Interviewer: This site on the HTH-type transcriptional regulator RcdA, from Actinomycetes, mixes greasy helical surfaces with acidic side chains. How does a minibinder accommodate both?

The target: MARRNALIEATYAAGREHGLRALSLTDVAKEAGLTRGAVLYYYDDLDSLLVEAHAAGVSRFCDERDELVAATQDPRRQLDIAIDAGLPTGPDDALMRLLFELDVLAGSSALHEKLVQELDRRQAATYRNIIATGERAGVFTPTPSGDLVATTMVALEDGYGLHIVADHITTHDVAADGMRAVAAQLGCPTIRG

The starting binder, 94 residues long: SKEEREAMRDELKELLEILKEILKEDEKDGNPVSPRVIREMIELVEMMLRILDKDDDDDDDDDDDFDSLFGFFFAVVSFVLSFIALYYRRRRRR

Backbone model:
Amino acid sequence: MARRNALIEATYAAGREHGLRALSLTDVAKEAGLTRGAVLYYYDDLDSLLVEAHAAGVSRFCDERDELVAATQDPRRQLDIAIDAGLPTGPDDALMRLLFELDVLAGSSALHEKLVQELDRRQAATYRNIIATGERAGVFTPTPSGDLVATTMVALEDGYGLHIVADHITTHDVAADGMRAVAAQLGCPTIRG
Amino acid sequence: SKEEREAMRDELKELLEILKEILKEDEKDGNPVSPRVIREMIELVEMMLRILDKDDDDDDDDDDDFDSLFGFFFAVVSFVLSFIALYYRRRRRR
Repeated sequence: MARRNALIEATYAAGREHGLRALSLTDVAKEAGLTRGAVLYYYDDLDSLLVEAHAAGVSRFCDERDELVAATQDPRRQLDIAIDAGLPTGPDDALMRLLFELDVLAGSSALHEKLVQELDRRQAATYRNIIATGERAGVFTPTPSGDLVATTMVALEDGYGLHIVADHITTHDVAADGMRAVAAQLGCPTIRG
Repeated sequence: SKEEREAMRDELKELLEILKEILKEDEKDGNPVSPRVIREMIELVEMMLRILDKDDDDDDDDDDDFDSLFGFFFAVVSFVLSFIALYYRRRRRR
């Protein structure tokens, strides 16, 4: 378990350095301080490692955000947390960079496609649940609907995420402020307004 | 007004066509941006078009509803245009 987790972390780091298209098992092994043969003890090939890194990455992103959201009961604070946690920390965010690159494998791999669909489903569910909580509490009036607000937030999160990691044009805080402004305009103000 | 709603509908239709072409070009060019994110932009524009199509409350076609959503529509158009610019910057670097 600990060795598989170390290989997954090495995959994120090696993926950041080399890019997914140039990545090899040797690159991951080198990053992990292991031989290629030691990696092959755990994984049959690079693709089987990438599937597990993909699944672990989706779970880590979604579970860690949902835990942070669950630490408060105020839906306005929950929304603020979800926005901040949903964006890459900066251009060097290895997990987020690799997750965006792994999207391209969905067209040729049923396993990667399921994971892409799972990520999309969980992103939308996080926002829908917060919006529904705010509606019940009387602090959100999603306009025209909770579905539109959730779809908008996922699109903004992923579009801004690409701006942060791919082009270095937008910072985390600028993107988060933009997302908060749009949410407020649609009847879902965060704690900041 | 109906004229302003139709102009926004036409703009969104143009953006939708651009995004669909970008999705095809992105695949041909080795995916300089995530195809999942491009499809999310397409879905968002499609939902906005459905909202405009559901404005058959003509008897109460007060500008209040359109005015309340105009800022959102403008913000999304600006965001999608920024995303399109990102795509072309990424494509040129490759």

Designer: It begins by laying two helices and a loop against the site. Every structure and binding outcome here is a computed prediction, not a measurement.

Interviewer: Putting leucine in place of the binder's Ser34, isoleucine in place of Gly71 and glutamine in place of Phe72 would impair recognition. True?

Designer: True, predicted recognition suffers greatly. Originally, Ser34 hydrogen-bonds to target Asp103, Gly71 grazes target Gln185, and Phe72 nestles among target Leu148, Thr152, Val182 and Leu186. The mutant's placement is too uncertain to read contacts from.

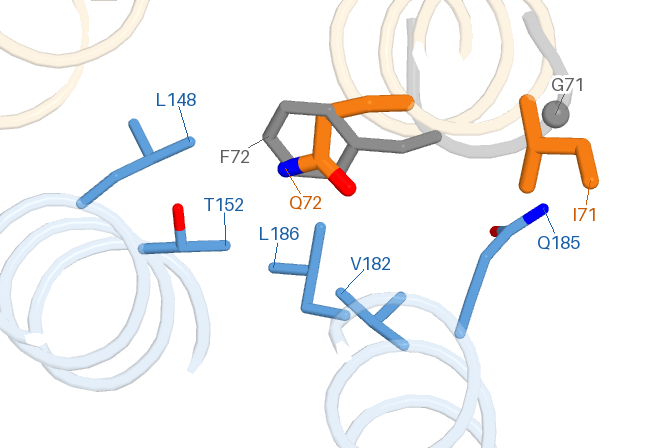
Gln72 and Ile71 overlaid on the earlier pose near target Leu148, Val182 and Gln185, with old side chains gray, new ones orange and target residues blue. Here and below, any dashes link polar atoms that lie close in one sampled model; the text follows the consensus of the predictions, so the two can differ.

Interviewer: Does alanine in place of Met41 help or hurt?

Designer: It hurts the prediction badly. Met41 rests against target Ala155, whereas alanine makes no lasting contact. Binder Ile51, Phe72 and Phe79 lose contacts too, so methionine probably supports the surrounding packing.

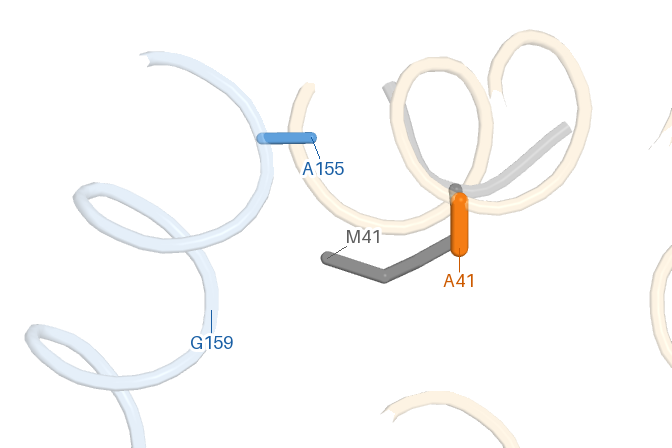
Alanine in place of Met41, with target Ala155 and Gly159.

Interviewer: Where does a mutant with glutamine in place of Leu86, isoleucine in place of Arg90 and phenylalanine in place of Arg93 stand?

Designer: Behind the starting design in predicted binding. Gln86 keeps target His163 but loses Leu162 and Asp167. Arg90's hydrogen bond to the target's Ala166 backbone goes, as does Arg93's salt bridge to target Asp167. Any of these losses could matter.

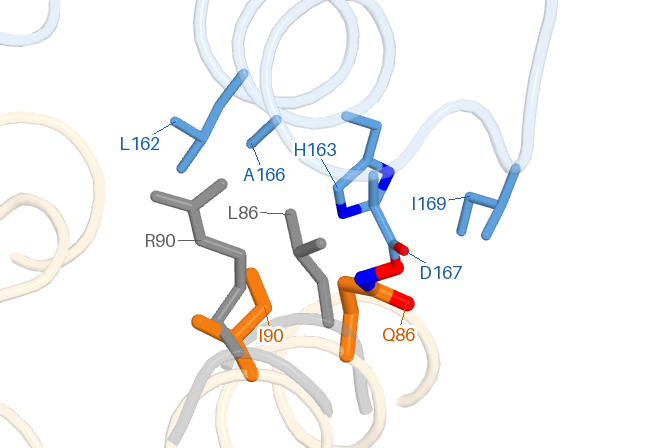
Gln86 and Ile90, with target Leu162, His163, Ala166 and Asp167.

Interviewer: Is it correct that serine in place of Gly30, glutamate in place of Phe72 and methionine in place of Arg90 improve binding?

Designer: Incorrect; the mutant is predicted to underperform greatly. Ser30 loses a backbone hydrogen bond to target Arg21, while Met90 touches target Leu162 and Ala166. Glu72 retains only target Gln185. A charge plausibly suits that greasy patch poorly, though this change isn't isolated.

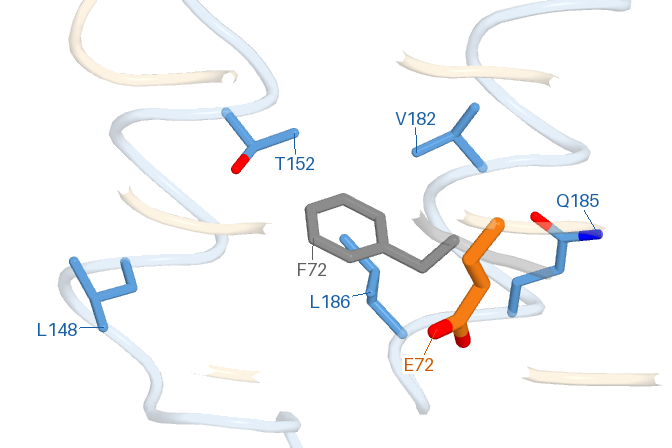
Glutamate in place of Phe72, with target Leu148, Val182, Gln185 and Leu186.

Interviewer: True or false: asparagine in place of Glu43, valine in place of Phe79 and leucine in place of Arg90 weaken binding.

Designer: True, modelled binding is much weaker. Asn43 leaves target Thr151, and Leu90 only brushes target Ala166. Phe79 spans target Ala155, Leu156, Gly159 and Tyr160; the smaller valine reaches just Leu156 and Tyr160, which may contribute.

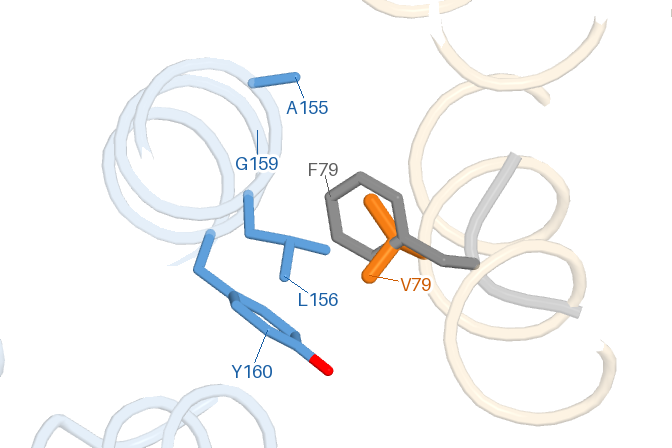
Valine in place of Phe79, with target Ala155, Leu156, Gly159 and Tyr160.

Interviewer: Would you expect lysine in place of Phe72, leucine in place of Phe79 and asparagine in place of Ser82 to loosen the hold?

Designer: Yes, the predicted hold loosens sharply. Leu79 keeps most of the ring's partners, but Lys72 touches only target Gln185. Asn82 trades a hydrogen bond to target His163 for contact with Ile169. Again, losing Phe72's nonpolar packing is one suspect.

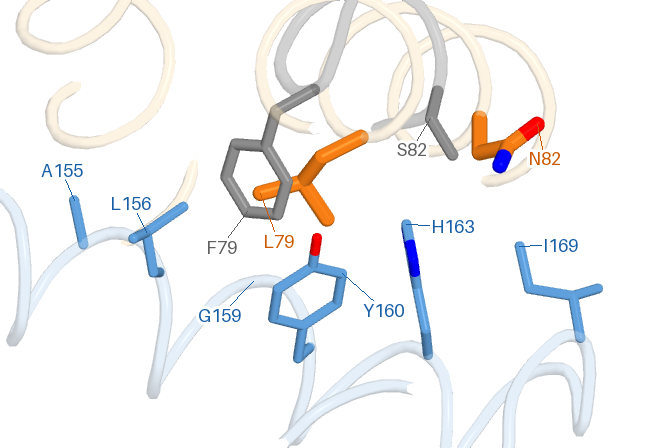
Leu79 and Asn82, with target Leu156, Tyr160, His163 and Ile169.

Interviewer: Lysine in place of Ser34 would impair recognition. True?

Designer: True, and severely in the prediction. Lysine leaves target Asp103 for Phe100 and Leu162, hydrogen-bonding to Phe100's backbone. Binder Asn31, Val37 and Met41 lose contacts, suggesting that a long side chain in this loop displaces its neighbors.

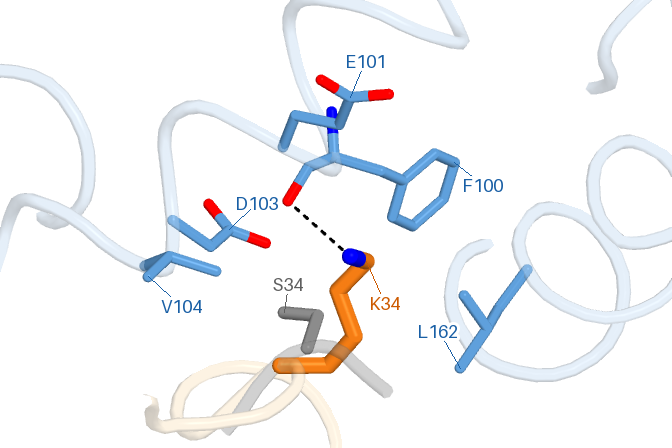
Lysine in place of Ser34, with target Phe100, Asp103 and Leu162.

Interviewer: Does asparagine in place of Asp57 help or hurt?

Designer: Neither; predicted binding is about the same. Neither residue has a lasting target contact, so this charge probably matters little. The starting design remains the best design so far.

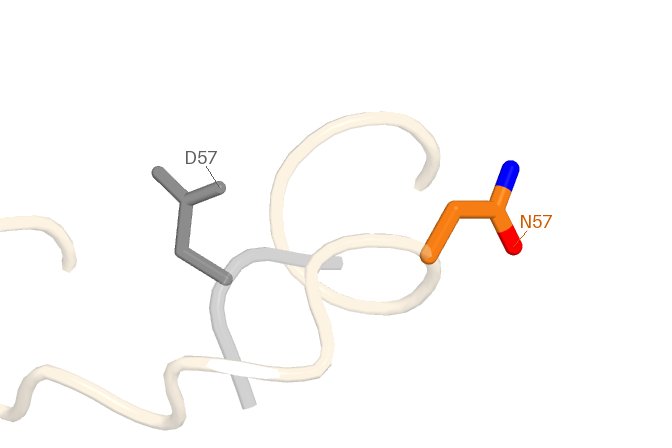
Asparagine in place of Asp57, with the old binder overlaid on the new pose and no target residue close enough to draw.

Interviewer: Where does a mutant with glycine in place of Asn31, isoleucine in place of Val37 and glutamine in place of Glu40 stand?

Designer: Behind, by prediction. Gln40 replaces like-charge crowding with hydrogen bonds to target Asp120 and Asp158, which looks favorable. But Gly31 nearly loses target Val104, Ile37 loses target Leu162, and binder Arg90 and Arg93 lose their polar links. Glutamine's own effect stays unknown.

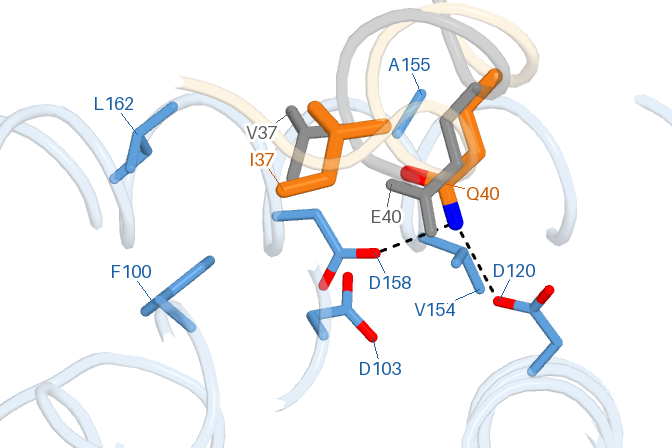
Gln40 and Ile37, with target Phe100, Asp120, Asp158 and Leu162.

Interviewer: Is it correct that valine in place of Leu44 outperforms the best design so far?

Designer: Incorrect; it is predicted to underperform. Leucine sits against target Thr152, while valine merely skims Ala155. The binder shifts, and its Asn31, Arg36 and Val37 lose contacts. Leucine's reach and shape may help seat this helix.

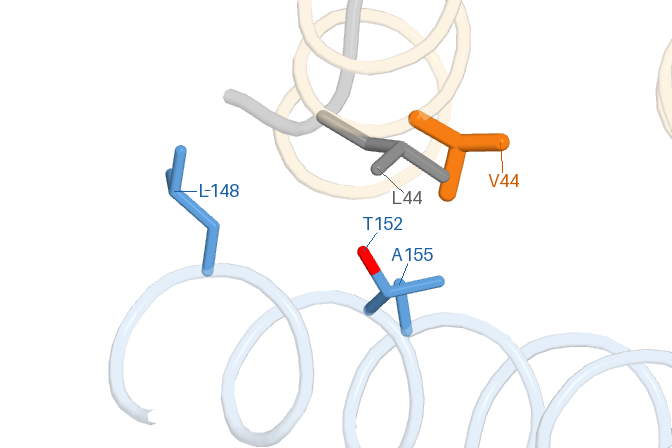
Valine in place of Leu44, with target Thr152 and Ala155.

Interviewer: True or false: valine in place of Arg36, lysine in place of Glu40 and leucine in place of Phe79 weaken binding.

Designer: True, computed binding falls steeply, and no reliable pose emerges. Lysine might seem suited to the acids around Glu40, but valine cannot form Arg36's salt bridges to target Asp103 and Asp158, and Phe79's ring goes too. Their effects can't be separated.

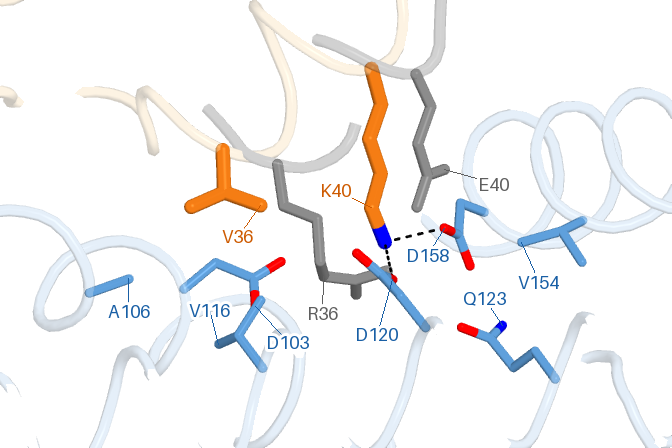
Lys40 and Val36, with target Asp103, Asp120 and Asp158.

Interviewer: Would you expect glycine in place of Asn31, valine in place of Leu44 and alanine in place of Ile51 to loosen the hold?

Designer: Yes, greatly, in the prediction. Gly31 scarcely meets target Val104, Val44 moves from target Thr152 to Thr151, and Ala51 gives up target Pro144 and Leu148. Shortening all three probably leaves too little packing.

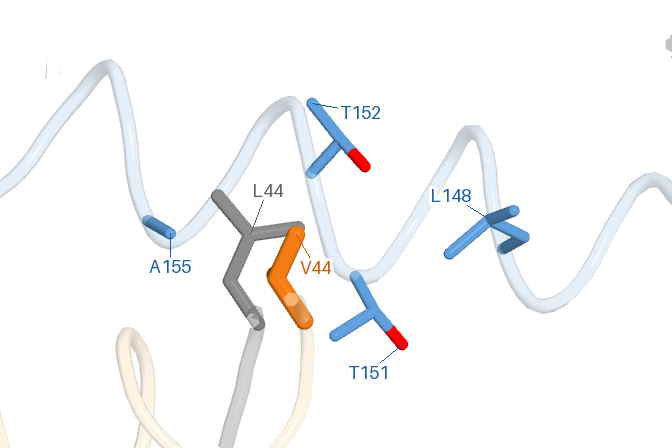
Valine in place of Leu44, with target Thr151 and Thr152.

Interviewer: Glycine in place of Ser34 would impair recognition. True?

Designer: Not true; predicted recognition improves, making this the best design so far. The hydrogen bond to target Asp103 goes, but binder Pro35 gains target Ala106, and Arg36 gains target Leu119 and a hydrogen bond to Gln123. Glycine's smallness or flexibility may let the loop settle, outweighing lost contacts with target Ala166 and Asp167.

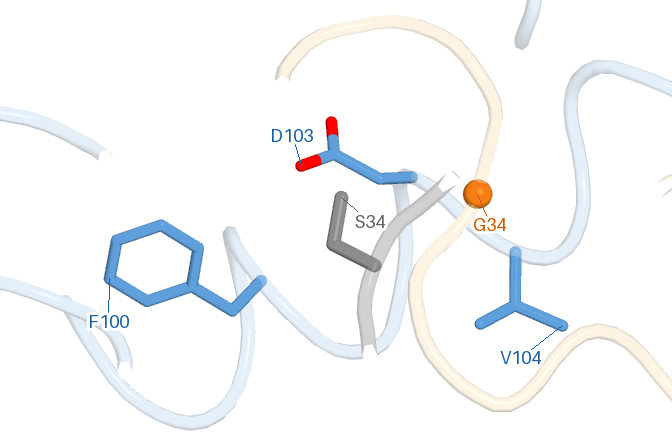
Glycine in place of Ser34, with target Phe100, Asp103 and Val104.

Interviewer: Building on Gly34, do leucine in place of Asp65, phenylalanine in place of Ala75 and leucine in place of Arg90 help or hurt?

Designer: They help predicted binding, and all three carry forward. Phe75 reaches target Leu156 and Val182, where alanine has no lasting contact. Leu90 rests on target Ala166, whereas arginine in this design only grazes Leu162. Position 65 stays out of contact. Added nonpolar packing is a plausible cause, but no change earns sole credit.

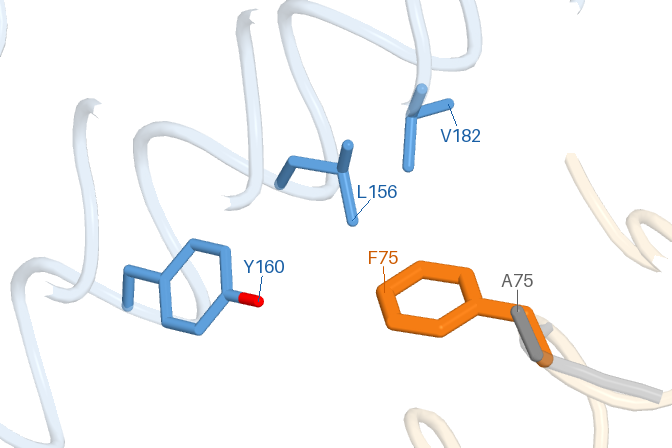
Phenylalanine in place of Ala75, with target Leu156, Tyr160 and Val182.

Interviewer: Against that design, where does a mutant with glutamate in place of Val33, leucine in place of Glu43 and tyrosine in place of Leu44 stand?

Designer: Far behind in predicted binding. Tyr44 keeps leucine's partners and adds a hydrogen bond to target Thr152. However, Leu43 loses target Thr151, and Glu33 leaves target Leu162 for Gly107, near the like-charged Glu113. Repulsion or tyrosine's bulk could contribute.

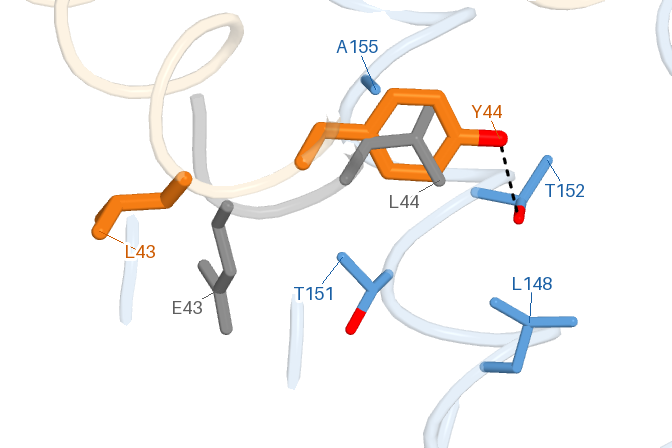
Tyr44 and Leu43, with target Thr151, Thr152 and Ala155.

Interviewer: Is it correct that isoleucine in place of Val37, glutamate in place of Arg39 and aspartate in place of Glu43 improve binding?

Designer: Incorrect; predicted performance is on par, so they aren't kept. Ile37 adds target Leu162, Glu39 loses the salt bridge to target Glu113, and Asp43 nearly leaves target Thr151. The effects may be small or may cancel.

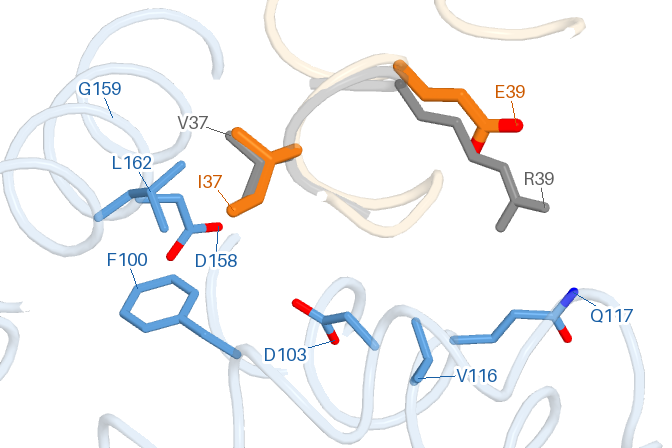
Ile37 and Glu39, with target Phe100, Val116, Asp158 and Leu162.

Interviewer: True or false: arginine in place of Leu86 weakens binding.

Designer: True, modelled binding weakens. Arginine gains a salt bridge to target Asp167 but abandons Leu162 and His163, and binder Val33 and Val37 lose contacts. As with glutamine here, packing against Leu162 disappears, so a nonpolar side chain seems better suited.

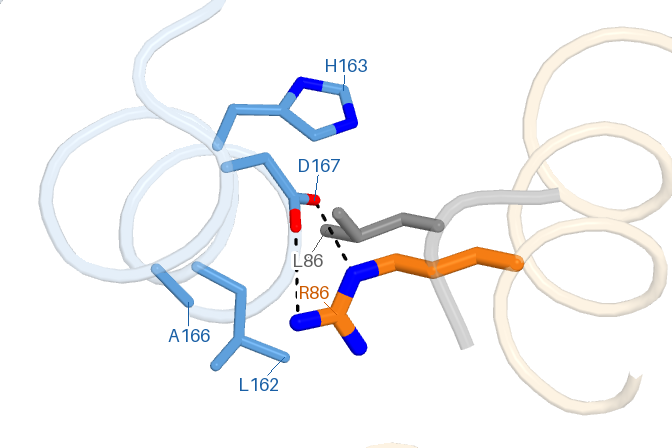
Arginine in place of Leu86, with target Leu162, His163 and Asp167.

Interviewer: Which design is best overall?

Designer: The one carrying Gly34, Leu65, Phe75 and Leu90. It is predicted to bind better than the start, with a confidently modelled interface.

Its sequence: SKEEREAMRDELKELLEILKEILKEDEKDGNPVGPRVIREMIELVEMMLRILDKDDDDDDDDDDLFDSLFGFFFFVVSFVLSFIALYYRLRRRR

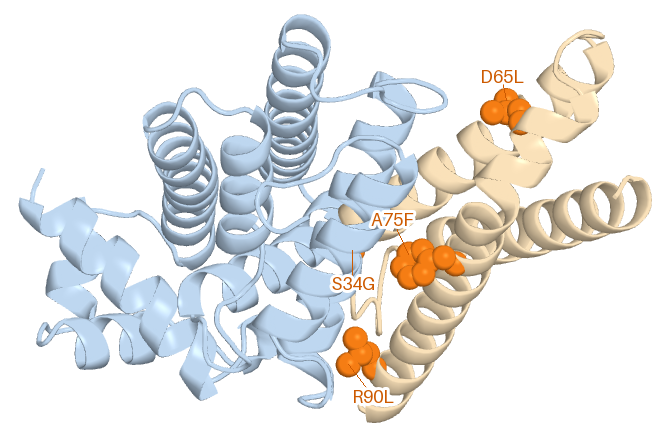
The final complex, with the target pale blue, the binder pale orange and side chains that differ from the start as orange spheres.

Interviewer: So what does this target want from a binder?

Designer: The predictions favor well-fitted nonpolar packing and a compact loop. Single changes support glycine at binder position 34, methionine at 41 against target Ala155, leucine at 44 against target Thr152, and leucine at 86 against target Leu162 and His163.

Contacts and combined changes suggest keeping phenylalanines at 72, 75 and 79 over the target's Leu148, Leu156, Tyr160 and Val182, with Ile51 beside target Pro144 and Leu90 on target Ala166. They also favor Arg36, paired with target Asp103 and Asp158.

The predictions discourage long side chains at 34, shortening 41 or 44 and, less certainly, polar residues at 72. A new hydrogen bond or salt bridge doesn't appear to repay the loss of good packing.